The target was a bacterial protein containing an Lcl C-terminal domain, and the binder was a 91-residue minibinder.

Target sequence: MKRTLRTMLVMAIMIMITSACASQDRFIVHHGNGTVLDTKTNLMWAAKDNGSDVNWPGAKSYCENYYAGGFRDWRMPTKDELAGLYDAQQTREAPCAGNFNIHIVTDAIKTTCFGTWSSETRNADASLFDFVYGRQDWYLQTHTYGIRALPVRNNK

Starting binder: MELTIEVDEGVDYEVKVNDLEVVIVLKADKDAEVEVDVNGEVVTIEVPKGPILLVIRDDPDPDPKPGGPQPIQINVGNLKDATITVKVKKK

Co-folded model of the target and the binder:
Amino acid sequence: MKRTLRTMLVMAIMIMITSACASQDRFIVHHGNGTVLDTKTNLMWAAKDNGSDVNWPGAKSYCENYYAGGFRDWRMPTKDELAGLYDAQQTREAPCAGNFNIHIVTDAIKTTCFGTWSSETRNADASLFDFVYGRQDWYLQTHTYGIRALPVRNNK
Amino acid sequence: MELTIEVDEGVDYEVKVNDLEVVIVLKADKDAEVEVDVNGEVVTIEVPKGPILLVIRDDPDPDPKPGGPQPIQINVGNLKDATITVKVKKK
Repeated sequence: MKRTLRTMLVMAIMIMITSACASQDRFIVHHGNGTVLDTKTNLMWAAKDNGSDVNWPGAKSYCENYYAGGFRDWRMPTKDELAGLYDAQQTREAPCAGNFNIHIVTDAIKTTCFGTWSSETRNADASLFDFVYGRQDWYLQTHTYGIRALPVRNNK
Repeated sequence: MELTIEVDEGVDYEVKVNDLEVVIVLKADKDAEVEVDVNGEVVTIEVPKGPILLVIRDDPDPDPKPGGPQPIQINVGNLKDATITVKVKKK
């Protein structure tokens, strides 16, 4: 009876551990500090973008001066990191004036228009990720319409 | 710069202009054809219904971005002196 109970307890713990790991949501929301952990990539995102049109230098500064969770290592994402948030099977209407239909994998990260600036530059241009069509584009660094800043950091 | 925008009924638009670019947001209630004439050089683009971003810019990139309905970028040498006509015709 004791051996059978111990075996059942170990199996239950193993099942509960594996079930918890298998059922863990990809995005862990930290409601108290405005951060969202993407467990697939181990990247921590701001829970929302900056909410307004911004040029590339302004977006870089916004990300680098971000402070959610008391962290000081917020940065602008790469295009590939933003692409990791794209899901063509999820459709959400962005609240910006264009009312674009964007394809972001979760509503836990509030993105408010069609594009998000990424860290890559090319002469007078900078990169963005377009959440309407799931691709990188290049815009003038002075461009503002429809492009947001979304801070990211490596979860440590 | 001279900018003329002619649209069919059921097409709304907003435009923003500065020294480096003309940004046009087009909203059509059905699939449309966009004709952009810059100093007599014409580009014709098929766009789906809904919001489309068109950007006409003073940039050396010679090609529009590839793919479907997305921000469309047209390179114009000397934008500030350009004559631009954008016509949007619903299908």

The site combined strands bearing the target's Phe100, Asp125, Trp138, Tyr139 and Leu140 with loops bearing its Phe114, Tyr133, His143 and Tyr145. It was rich in aromatic rings, with charged side chains among them. All structures and outcomes here come from computation rather than measurement, so real binding may differ. Each variant was built on the current lead and compared with it, beginning with the starting binder.

Predicted affinity for the target, with leucine in place of Glu21 and lysine in place of Gln73, fell sharply. Glu21 had hydrogen-bonded to the target's His143, and Gln73 to the backbone of its Trp138 while resting against Tyr139. Leucine cannot form such a bond, and lysine swaps a neutral amide for a charge. The variant could not be placed reliably on the target, and either substitution might have been responsible.

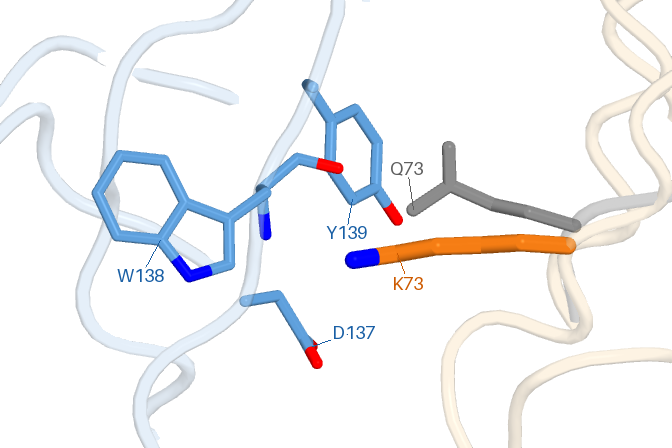
Lysine in place of Gln73, overlaid on the earlier pose near the target's Trp138 and Tyr139, with the old side chain gray, the new one orange and target residues blue. These views use one predicted model apiece and draw its polar contacts as dashes; the text goes by what most predictions agree on, which may be fewer bonds.

With threonine in place of Ile52 and leucine in place of Asp59, the binder was expected to be a much looser partner. Ile52 had only grazed the target's Tyr133, while Asp59 sat near the like charge of the target's Asp125. No convincing complex emerged, and those contacts did not explain why.

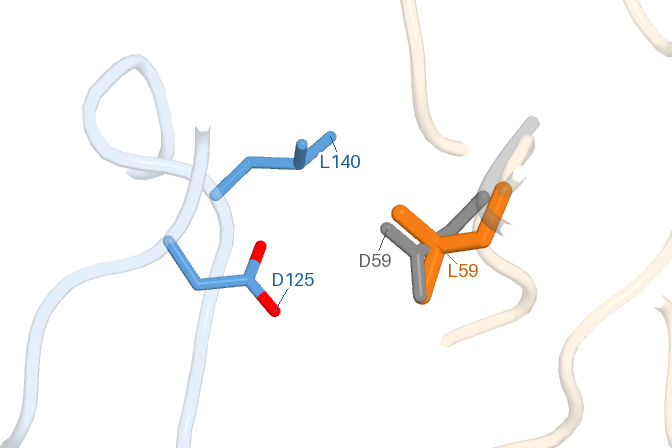
Leucine in place of Asp59, overlaid on the earlier pose near the target's Asp125 and Leu140.

Introducing threonine in place of Val23 and phenylalanine in place of Leu53 greatly decreased the binder's predicted affinity. Val23 had lain against the target's His143 and Tyr145, and Leu53 among its Phe114, Tyr139 and Tyr145. A hydroxyl on this greasy surface or a bulky ring among the aromatics could each have been costly, but the binding arrangement became too uncertain to tell.

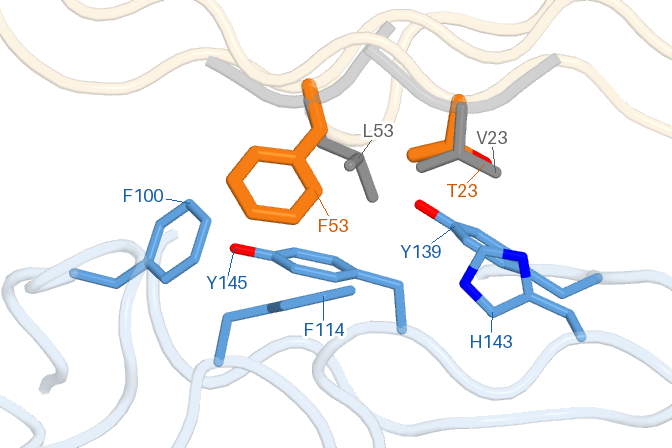
Threonine in place of Val23 and phenylalanine in place of Leu53, overlaid on the earlier pose near the target's Phe114, Tyr139, His143 and Tyr145.

Modelled affinity with glycine in place of Asp59 improved. The aspartate had brought negative charge close to the target's Asp125, whereas glycine made no lasting contact. Relief of that repulsion was a plausible cause, and glycine may also have let the loop relax. The earlier leucine had removed the charge too, but lacked that flexibility and came with a second substitution. The Gly59 variant became the current lead.

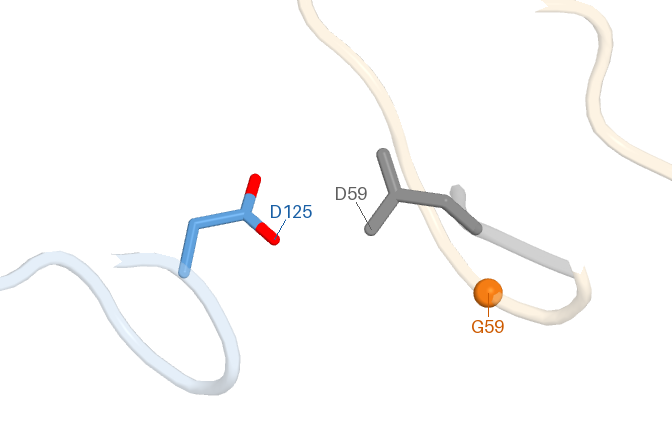
Glycine in place of Asp59, near the target's Asp125.

Given serine in place of Val23 and phenylalanine in place of Pro51, the binder was predicted to hold the target far more loosely. Val23 had touched the target's Tyr145, and Pro51 its Phe100. Serine offers little nonpolar surface, while phenylalanine is much larger than proline and frees the backbone. No dependable pose was found, and the two effects could not be separated.

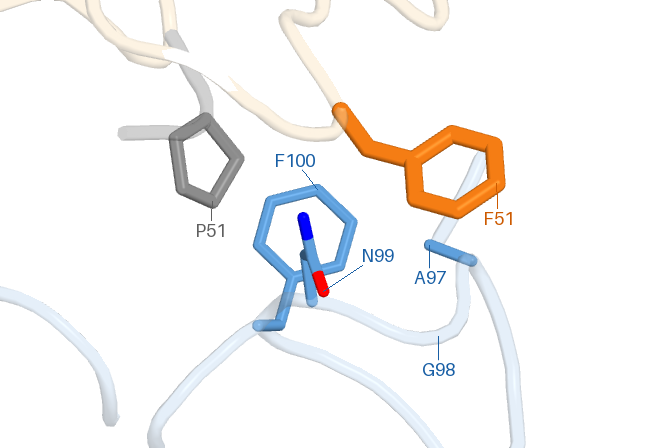
Phenylalanine in place of Pro51, beside the target's Ala97 through Phe100.

Putting aspartate in place of Glu14 and isoleucine in place of Gln73 cut the computed affinity severely. Glu14 had just brushed the target's Ala97, and aspartate kept its charge with less reach. Isoleucine could not reproduce the hydrogen bond from Gln73 to the target's Trp138 backbone. Either change could have left the complex as ill defined as it was.

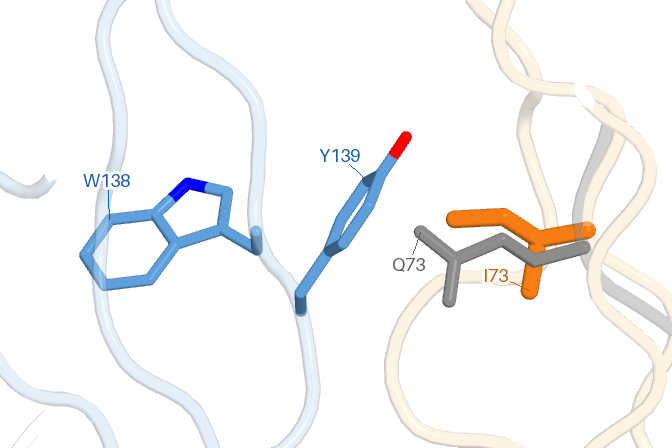
Isoleucine in place of Gln73, near the target's Trp138 and Tyr139.

Expected affinity with isoleucine in place of Leu53 dropped steeply. Leucine had nestled among the target's Phe114, Tyr139 and Tyr145, and its isomer yielded no trustworthy pose. The two are equally large and similarly greasy, but isoleucine branches closer to the backbone. This lone substitution suggested that the aromatic cluster was sensitive to shape as well as hydrophobicity.

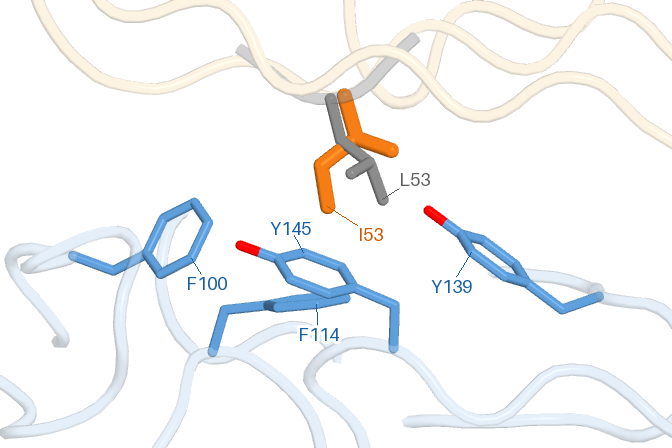
Isoleucine in place of Leu53, among the target's Phe100, Phe114, Tyr139 and Tyr145.

With tyrosine in place of Glu21 and tryptophan in place of Val25, the model anticipated a much weaker partner. Glu21 had bonded to the target's His143, and Val25 had leaned on its Tyr145. Large rings may have overfilled one space or both, though without a settled pose this remained a guess.

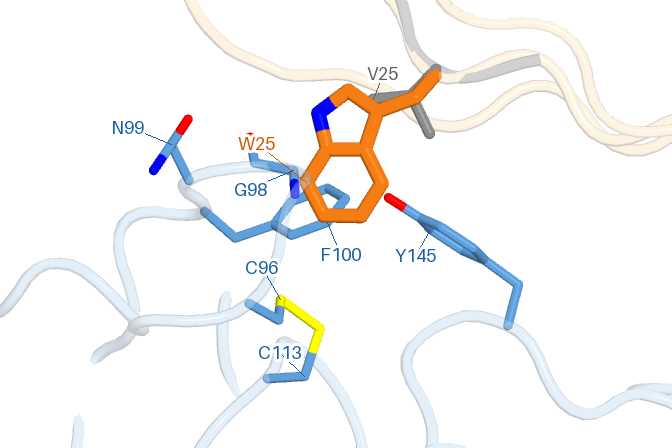
Tryptophan in place of Val25, overlaid on the earlier pose near the target's Gly98, Phe100 and Tyr145.

Introducing serine in place of Glu14 and valine in place of Arg57 greatly lowered predicted affinity. Glu14 had only skimmed the target's Ala97, but Arg57 had formed a salt bridge with its Asp125 and lain against Leu140. Valine has neither the charge nor the length for that role. The variant docked unreliably, and this comparison alone could not apportion the loss.

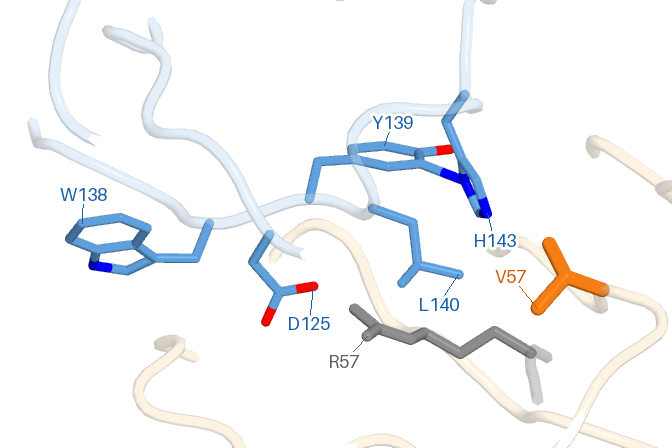
Valine in place of Arg57, near the target's Asp125 and Leu140.

Computed affinity with glycine in place of Glu14 was greatly reduced, and the binder's placement became uncertain. The glutamate's faint contact with the target's Ala97 hardly accounted for this. Glycine tends to destabilize strands, so part of the cost may have fallen on the binder's own fold.

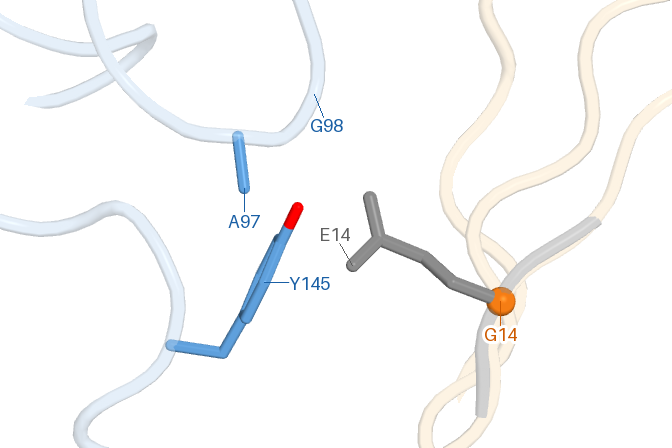
Glycine in place of Glu14, overlaid on the earlier pose near the target's Ala97, Gly98 and Tyr145.

Carrying histidine in place of both Lys16 and Arg57, the binder was expected to grip far less tightly. In the current lead, Lys16 lay only at the fringe of the target's Asp53 and Tyr145, while Arg57 paired with its Asp125. Histidine is shorter and usually uncharged, making the salt bridge a reasonable suspect, but no clear pose emerged and Lys16 could also have mattered.

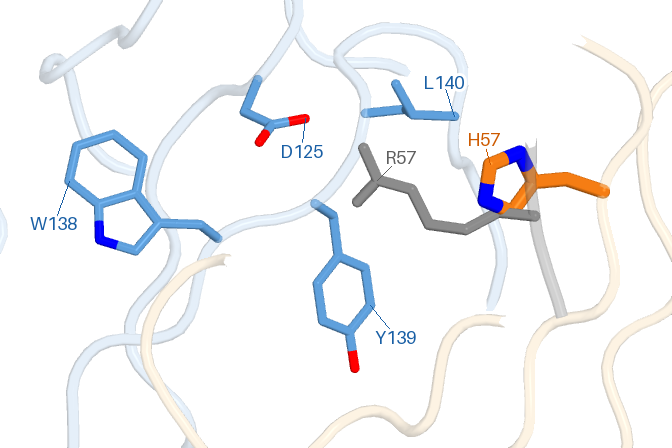
Histidine in place of Arg57, near the target's Asp125 and Leu140.

Placing glutamate in place of Lys65 left predicted affinity about the same. The lysine had formed a salt bridge with the target's Asp137, but also pressed against the like-charged Arg135. Glutamate engaged neither consistently, so an attraction and a repulsion may have vanished together. The substitution was not kept.

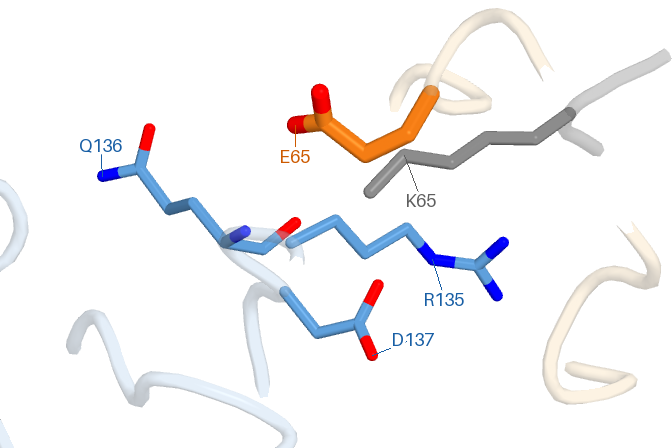
Glutamate in place of Lys65, with the earlier binder overlaid on the new pose, near the target's Arg135 and Asp137.

Modelled affinity with serine in place of Glu14, this time alone, was reduced. Serine made no steady contact with the target. Elsewhere, the binder's Lys27 lost a hydrogen bond to the target's Asn99 and its Pro71 left Asp137, while its Pro51 met Gly98. Glutamate's length may thus have helped seat the binder. The loss was milder than when valine also replaced Arg57, implying that the arginine contributed as well.

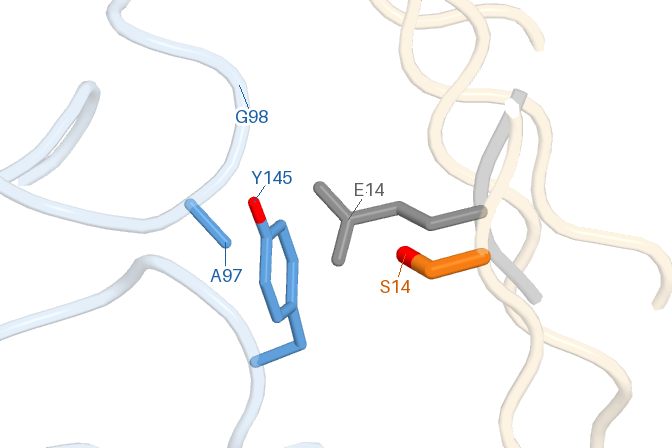
Serine in place of Glu14, near the target's Ala97, Gly98 and Tyr145.

With leucine in place of Val25 and lysine in place of Gly67, the binder was predicted to be a tighter partner. Valine had reached only the target's Tyr145, whereas the longer leucine also met Gly98 and Phe100. The binder's Lys16 settled against the target's Tyr145, and its Pro71 against Tyr133. Neither residue at binder position 67 held a contact, so fuller packing by leucine was the likelier explanation, though it was not isolated. Both substitutions passed into the current lead.

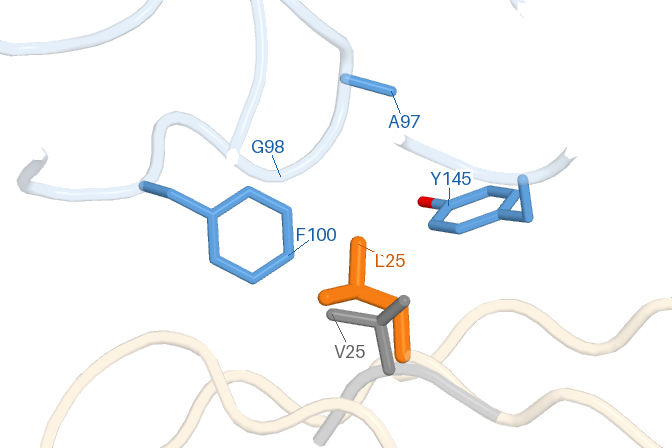
Leucine in place of Val25, near the target's Gly98, Phe100 and Tyr145.

Introducing glutamate in place of Leu20 and phenylalanine in place of Gln70 greatly increased the expected affinity. Leu20 had skirted the target's Leu140 and Thr142, while glutamate hydrogen-bonded to Thr142. Gln70 had scarcely met the target's Tyr133 and Arg135, while phenylalanine lay against its Phe114, Asp130, Val132 and Tyr133. A polar group had found a hydroxyl, and a ring had found a largely nonpolar patch, so either or both could have helped.

The binder's Lys16 and Lys27 also gained hydrogen bonds to the target's Thr144 and Ala97 backbone, respectively. Some contacts disappeared, including the bond from the binder's Gln73 to the target's Trp138, which was evidently dispensable here. This variant became the current lead.

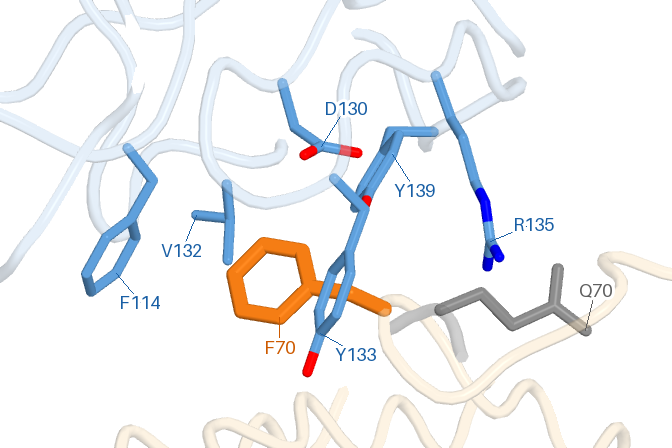
Phenylalanine in place of Gln70, among the target's Phe114, Asp130, Val132 and Tyr133.

Predicted affinity with arginine in place of Lys27 and leucine in place of Val55 declined sharply. Lys27 had bonded to the target's Ala97 backbone and rested on its Phe100, while Val55 had barely reached its Tyr139. Both substitutions preserved chemical character but added bulk, so crowding was possible, although no credible pose was available to show it.

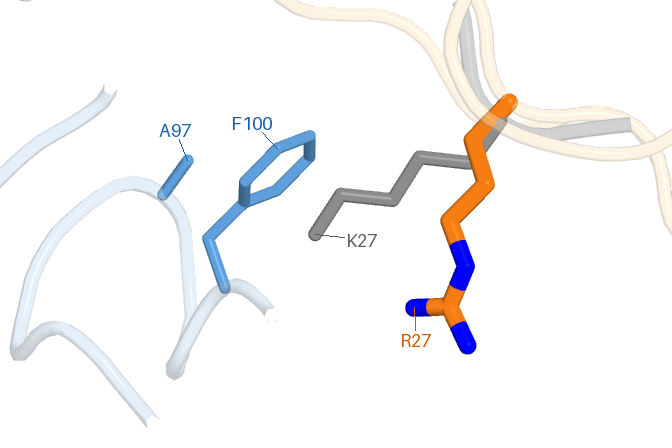
Arginine in place of Lys27, overlaid on the earlier pose near the target's Ala97 and Phe100.

With methionine in place of Leu25 and alanine in place of Gly68, the binder was expected to be an essentially unchanged partner. Methionine kept leucine's contacts with the target's Phe100 and Tyr145 and added Gly98. Alanine touched the target's Arg135, where glycine had made a backbone hydrogen bond. The binder's Lys27 shifted from the target's Ala97 and Phe100 to Gly98, and its Pro51 lost a backbone bond to Tyr133. Gains and losses appeared to balance, and neither substitution was retained.

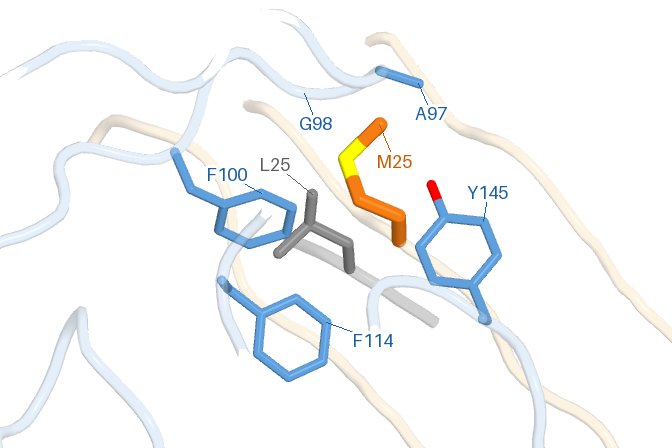
Methionine in place of Leu25, near the target's Gly98, Phe100 and Tyr145.

Introducing arginine in place of Glu21 and lysine in place of Pro71 greatly decreased the computed affinity. Glu21 had bonded to the target's His143 and lain against Leu140, while Pro71 had rested on the target's Asp137 and Tyr139. Reversing the charge or loosening the loop could each explain the poorly defined complex.

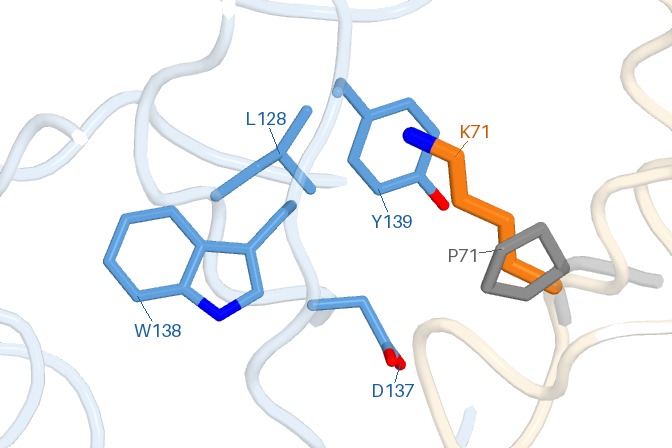
Lysine in place of Pro71, overlaid on the earlier pose near the target's Asp137 and Tyr139.

The best design overall carried glutamate in place of Leu20, leucine in place of Val25, glycine in place of Asp59, lysine in place of Gly67 and phenylalanine in place of Gln70. It was predicted to bind far better than the starting binder, through a confidently modelled interface.

Final binder: MELTIEVDEGVDYEVKVNDEEVVILLKADKDAEVEVDVNGEVVTIEVPKGPILLVIRDGPDPDPKPKGPFPIQINVGNLKDATITVKVKKK

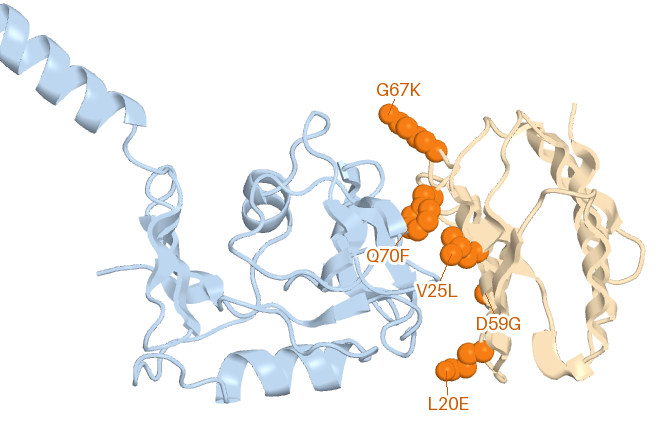
The whole final complex, with the target pale blue, the binder pale orange and side chains that differ from the start as orange spheres.

Taken together, the predictions favored well-fitted nonpolar side chains against the target's aromatic rings. Leu53 met the target's Tyr139 and Tyr145, leucine or methionine at binder position 25 spanned its Phe100 and Tyr145, and Phe70 covered the patch around its Phe114 and Tyr133. The binder's Val23, Pro51 and Pro71 extended this packing.

Around that core, the predictions favored long polar side chains on the binder: Arg57 for the target's Asp125, Glu20 for Thr142, Glu21 for His143, Lys16 for Thr144, Lys27 for the Ala97 backbone, and Glu14, which finally bonded to Tyr145. Many of these residues, polar and nonpolar, were changed only in pairs, so their individual importance remained uncertain. The clearest things to avoid, according to the predictions, were isoleucine at binder position 53, serine or glycine at 14, and aspartate at 59 beside the target's Asp125.